# Mutating a nanobody against an acylphosphatase

The target is acylphosphatase from Alphaproteobacteria: MTCLRVHVHGLVQGVGFRDFLMQSAGHHKLDGWVRNRADGSVEALVSGPTKAVELFVSHATQGPQGAKVSAVDLHNSEPPKDKGFIRRPSI

The starting nanobody, numbered sequentially along its chain: QVQLQESGGGLVQPGGSLRLSCAASGYTYSSYAMNWVRQAPGEGREWVSGIIEIVDLAYYADSVKGRFTIARDNVKNTLYLLMDSLKSDDTAVYYCARSERWSKDPSLIPYWGQGTQVTVSS

Backbone model:
């Protein structure tokens, strides 16, 4: 079981990135959330089986069509309180 | 401070193989990424492959997928690039490079070795 905080940088907002990550998390039954940040990045918390989290990270480095991912930050984090993967308000 | 020393370059015929090594010092473990980046004469730097240490995931440029393998030996603190089925287009100086985050953009990678020359020629 692995829980990561993920920050995706680049041309990543306004291109369907959050929906892309929500689809990846839903397919693998991952818990967490995704949101846009004011600095133009996409932030996520992802929790679940280690191999499923690795696939989510792989999708985050690629992004959907139209995205240009320049960098990804990864940090170990505390798991979410609730099950499911949700879209959080932008901050 | 991170120090990176590449080795293993040389002259090889098309279809041949080489193993590049990068000895790293000044780091023990981290959420950092290690990369191979190459630069052909008169060309910009091209990201080739990287490994994200926190998730132990390897990534490859499309031009090298299926031919190159990146590997890491944490005991020896060494990064490898196993290059098979080499083509003339692979001729370049190969750099080991380290960053605080995963990135395919060489301009965002702060720590570099001196490079090792790989020449693929008949």
């Amino acid at each position: 079981m692995t829980c990561l905080r993920v920050h995706v940088h680049g041309l990543v907002q306004g291109v369907g990135f959050r929906d892309f990550l929500m689809q990846s998390a839903g397919h693998h039954k991952l818990d967490g959330w995704v949101r846009n940040r004011a600095d133009g990045s996409v932030e996520a918390l992802v929790s679940g089986p280690t191999k499923a989290v690795e696939l989510f990270v792989s999708h985050a480095t690629q992004g959907p069509q139209g995205a240009k991912v320049s960098a990804v930050d990864l940090h170990n984090s505390e798991p979410p309180k609730d099950k499911g993967f949700i879209r959080r308000p932008s901050i | 401070q991170v120090q990176l020393q590449e080795s293993g370059g040389g002259l090889v015929q098309p279809g041949g193989s080489l193993r590049l090594s990068c000895a790293a010092s000044g780091y023990t473990y981290s959420s950092y990424a290690m990369n191979w980046v190459r630069q052909a004469p008169g060309e910009g730097r091209e990201w080739v492959s990287g490994i994200i240490e926190i998730v132990d995931l390897a990534y490859y440029a499309d031009s090298v997928k299926g031919r190159f393998t990146i590997a890491r030996d944490n005991v020896k603190n060494t990064l490898y690039l196993l290059m098979d089925s080499l083509k003339s287009d692979d001729t370049a100086v190969y750099y080991c490079a380290r960053s605080e985050r995963w990135s395919k953009d060489p301009s965002l990678i702060p720590y570099w070795g001196q490079g090792t020359q790989v020449t693929v020629s008949s």

All structures and outcomes here are computed predictions, not measurements.

## W102->Y

With W102->Y in CDR3, the nanobody ranks worse than the start, which remains the current lead. The tryptophan lies against target T61 and V72, and its backbone hydrogen-bonds to that of V72. The mutant cannot be placed reliably, so we can only infer that the smaller ring fills this site less well.

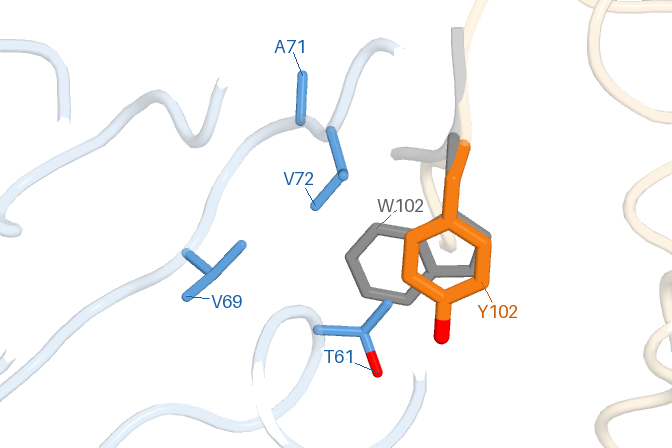
W102->Y near target T61, V69, A71 and V72, with the old side chain gray, the new one orange and target residues blue. The close-ups each come from a single predicted structure, whose polar contacts are dashed; the text follows the consensus of the predictions, so the two can differ.

## I54->T

I54->T in CDR2 makes predicted affinity fall sharply and is discarded. The isoleucine touches target L4, L74, H75 and N76, whereas the mutant has no dependable pose. Threonine is smaller and more polar, probably a poor match for those leucines.

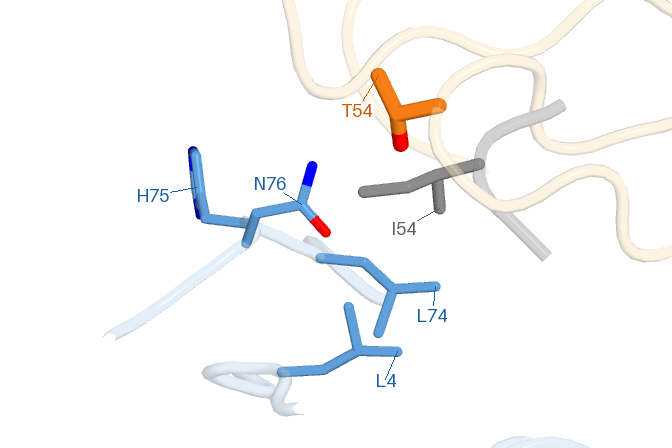
I54->T beside target L4, L74, H75 and N76.

## S103->T

The modelled interface improves with S103->T in CDR3, and this mutant becomes the current lead. Both residues hydrogen-bond to the backbone of target S70 and touch A71; elsewhere, binder Y59 loses contact with target S58. The contacts show no obvious gain, though the added methyl may steady the side chain while preserving its hydroxyl.

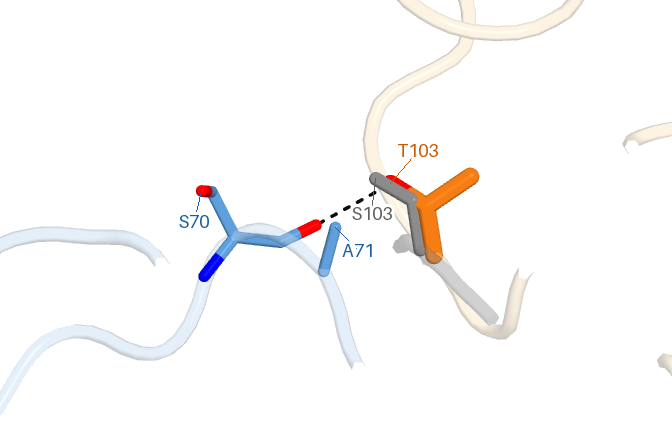
S103->T beside target S70 and A71.

## Y32->G

Predicted affinity rises with Y32->G in CDR1, which joins the current lead. Neither residue makes lasting contact with the target, and binder L57 loses its contact with target E54. Glycine may let the loop settle differently, but the contacts do not explain the gain.

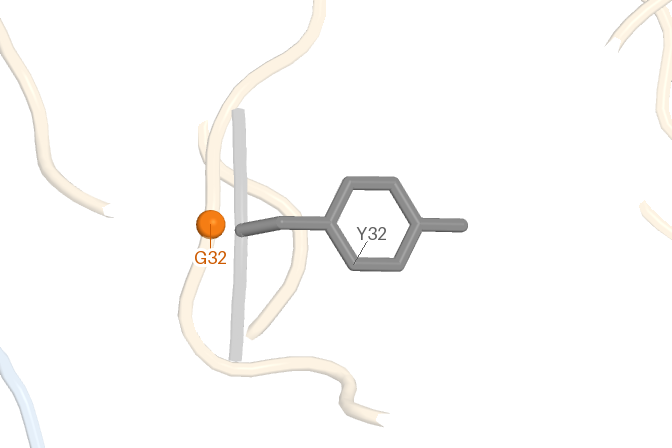
Y32->G, with no target residue near enough to draw.

## A58->T + D105->E + P106->V

The mutant A58->T + D105->E + P106->V ranks better, and all three mutations are carried forward. E105, a methylene longer than aspartate, reaches target S70, where D105 had no stable partner. Binder positions 58 and 106 stay out of the interface. Binder L57 also picks up target E54 and V57, while W102 gives up a contact with target A71. The extra reach may help, but no mutation can be credited individually.

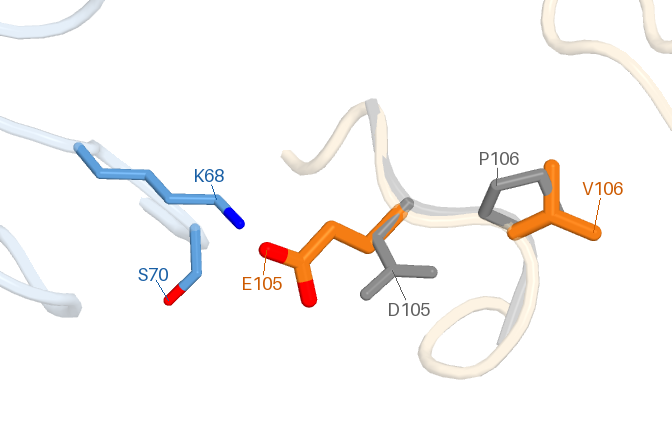
D105->E + P106->V near target K68 and S70.

## W102->L

W102->L makes the modelled interface deteriorate badly, so tryptophan stays. In place of its contacts with target T61 and V72, there is no trustworthy pose. Since tyrosine also falls short, the site seems to need the broad indole, beyond mere aromaticity or hydrophobicity.

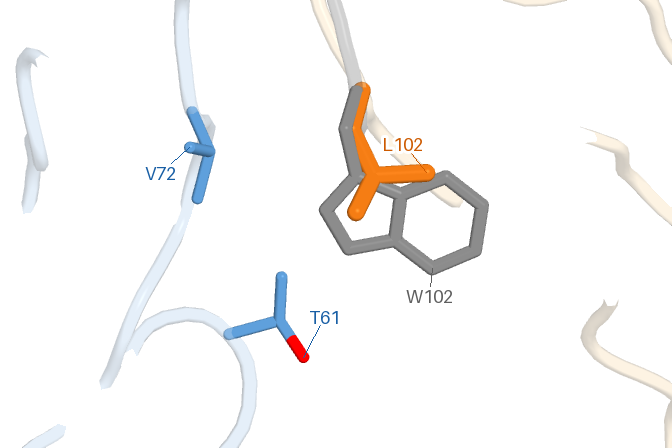
W102->L beside target T61 and V72.

## I54->F

The I54->F mutant ranks far worse than the current lead. Isoleucine there contacts target L4, L74 and H75; phenylalanine keeps L4 and reaches N76 but loses the others, although binder V55 now touches target L74. A flat ring apparently fits this patch less well than a branched chain.

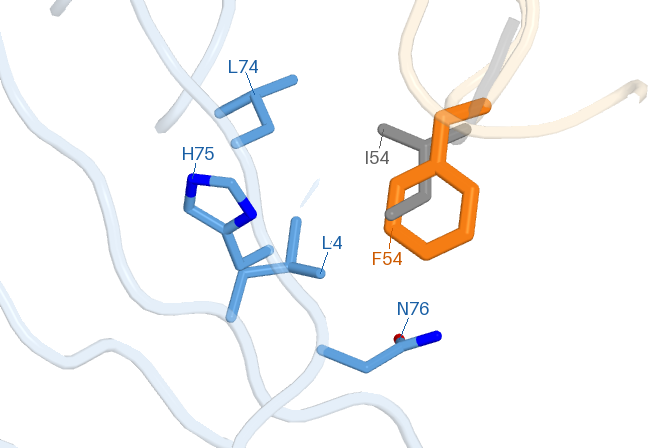
I54->F among target L4, L74, H75 and N76.

## L57->Y

Predicted affinity falls steeply with L57->Y in CDR2, and leucine is retained. It rests on the target helix at E54, V57 and S58, of which tyrosine keeps only S58. A new hydrogen bond from binder R101 to target H9 does not compensate. The longer, rigid side chain probably cannot nestle against the helix.

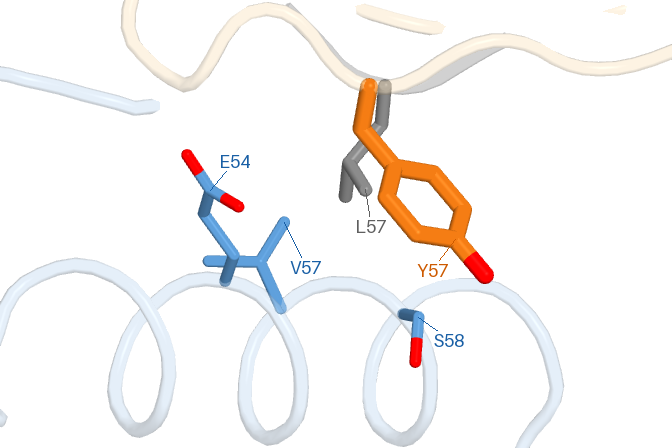
L57->Y beside target E54, V57 and S58.

## W102->L + T103->F + E105->H

Together, W102->L + T103->F + E105->H rank far worse and are dropped. The original residues engage target T61 and S70 through V72, but the mutant's placement is too uncertain to read. W102->L is very costly alone and could account for this, leaving the other mutations unjudged.

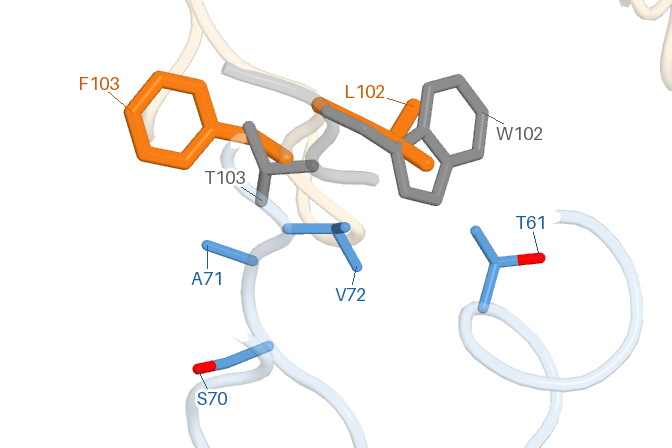
W102->L + T103->F near target T61, S70, A71 and V72.

## S31->T

S31->T in CDR1 leaves predicted affinity about level, and the current lead stands. Serine only grazes target L74 and H75. Threonine sits more fully against L74, but this peripheral contact seems to add little.

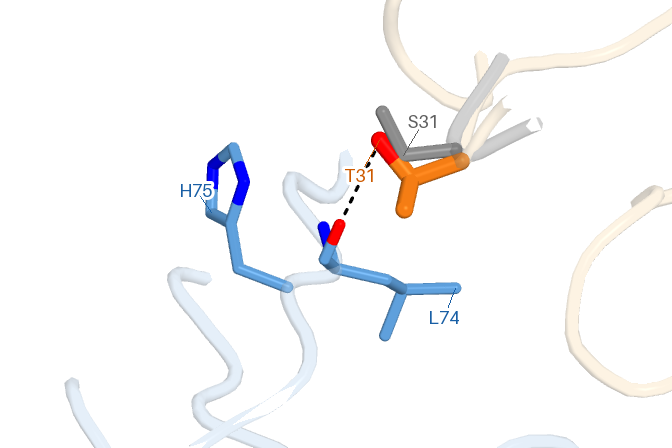
S31->T beside target L74 and H75.

## I54->W + V55->K + Y59->Q

With I54->W + V55->K + Y59->Q, the modelled interface deteriorates severely, and none is kept. W54 retains target L4 and L74, loses H75 and spreads onto V53, E54 and V57. K55 touches target E54 as valine did, and Q59 preserves the interactions with target T61 while adding a hydrogen bond to Q62.

Elsewhere, binder R101 gains a hydrogen bond to target H9, and W102 a contact with target A71. However, binder I52, L57 and R101 lose their packing against target L74, S58 and D73, respectively. The bulky tryptophan may displace its neighbours, though its effect is not isolated.

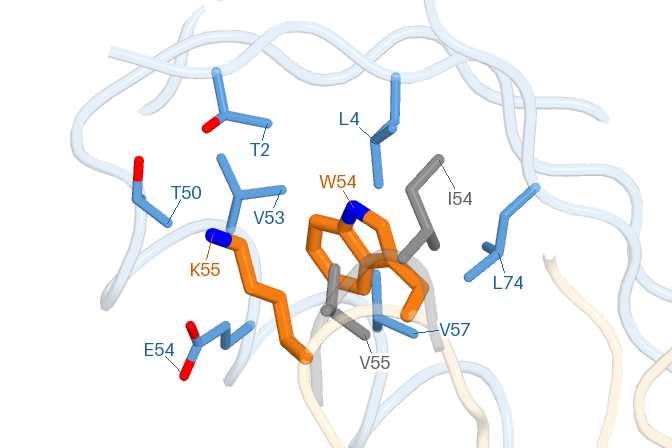
I54->W + V55->K with target residues including L4, V53, E54, V57 and L74.

## Y29->F

The Y29->F mutant ranks about the same and is not adopted. Neither ring at this CDR1 position engages the target consistently, so the hydroxyl appears dispensable.

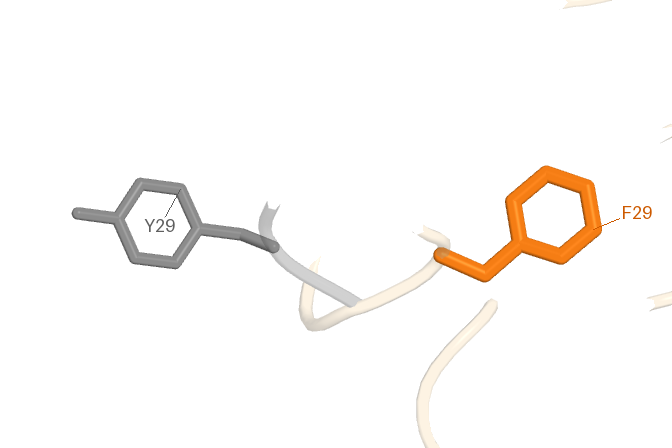
Y29->F, with the old binder superposed on the new pose and no target residue close enough to show.

## S31->H + I54->V + V55->A

S31->H + I54->V + V55->A brings a large fall in predicted affinity, leaving the current lead in place. H31 goes beyond serine's glancing contact, touching target L74, H75 and N76 and hydrogen-bonding to N76. But V54 keeps only target L74, losing L4 and H75, and A55 scarcely reaches target E54. Trimming CDR2 plausibly costs more than the histidine offers.

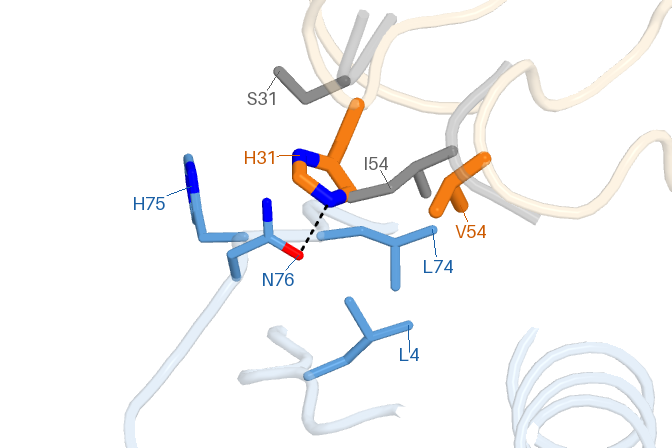
S31->H + I54->V near target L4, L74, H75 and N76.

## R101->L

Predicted affinity is essentially unchanged by R101->L in CDR3, so arginine stays. Leucine still lies against target A71 and D73 but cannot form the salt bridge to D73. Packing may matter more than charge here, since exposed ion pairs often gain little over interactions with water.

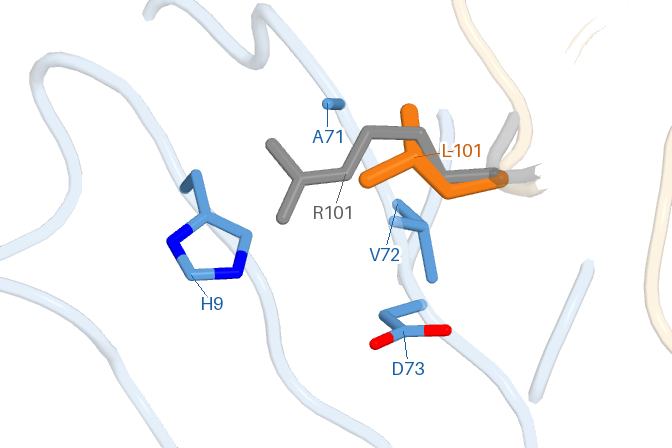
R101->L near target H9, A71, V72 and D73.

## S31->L + L57->Y + R101->H

The combination S31->L + L57->Y + R101->H ranks far worse and is set aside. It replaces both the leucine on the target helix and the arginine paired with target D73, and yields no credible pose. L57->Y, very damaging by itself, may be explanation enough.

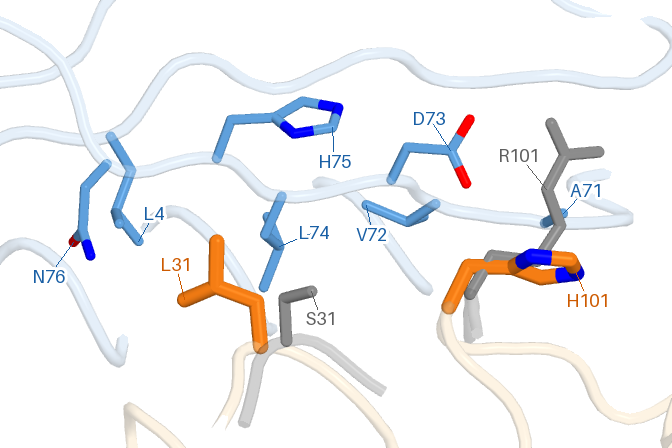
S31->L + R101->H near target L4 and A71 through N76.

## E100->G

With E100->G in CDR3, the ranking holds roughly steady, and the mutation is not taken up. Neither residue has a persistent target contact. Binder S31 settles against target L74, without evident benefit.

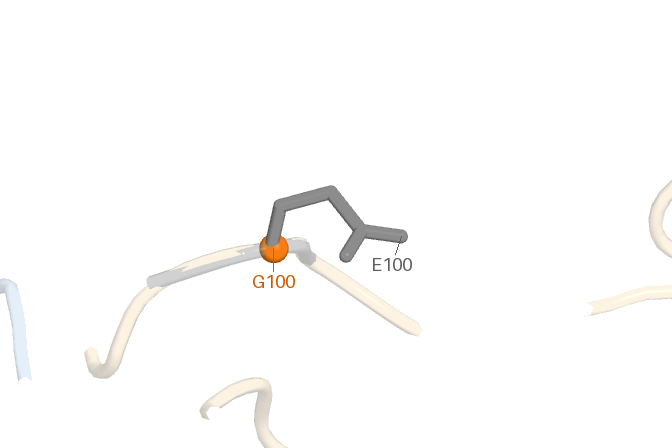
E100->G, with no target residue within drawing range.

## The final design: Y32->G + A58->T + S103->T + D105->E + P106->V

The best design carries these five mutations, ranks far better than the start and has a confidently predicted interface.

Its sequence: QVQLQESGGGLVQPGGSLRLSCAASGYTYSSGAMNWVRQAPGEGREWVSGIIEIVDLTYYADSVKGRFTIARDNVKNTLYLLMDSLKSDDTAVYYCARSERWTKEVSLIPYWGQGTQVTVSS

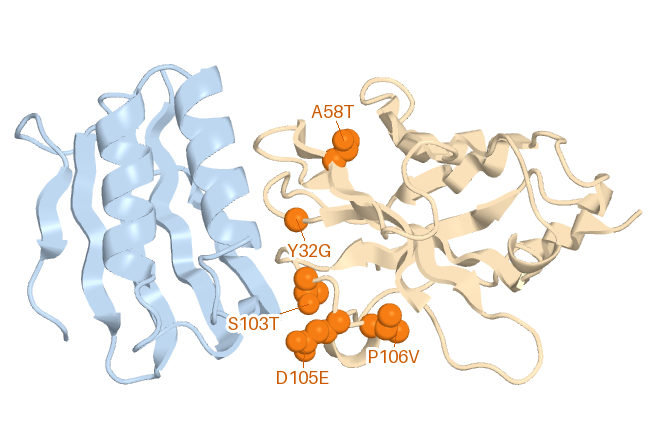
The final complex, with the target pale blue, the binder pale orange and side chains that differ from the start as orange spheres.

## What this target wants from a binder

The predictions favor closely fitted hydrophobic side chains at three binder positions. W102 covers target T61 and V72 and pairs with the V72 backbone, I54 sits on target L4, L74 and H75, and L57 meets the target helix at E54, V57 and S58. Binder I52, V55 and Y59 support them at target L74, E54 and T61, respectively.

Near target S70, the models prefer threonine to serine at binder position 103, keeping the hydrogen bond. They also favor glycine at 32, away from the interface, and E105 as part of a set with T58 and V106. Binder positions 29, 31, 100 and 101 tolerate the single mutations tried, even the loss of a salt bridge.

The predictions argue against tyrosine or leucine at 102, threonine or phenylalanine at 54, and tyrosine at 57. Combinations that shrink or enlarge I54 fare badly too, and in these models new hydrogen bonds nearby do not make up for disturbing that central packing.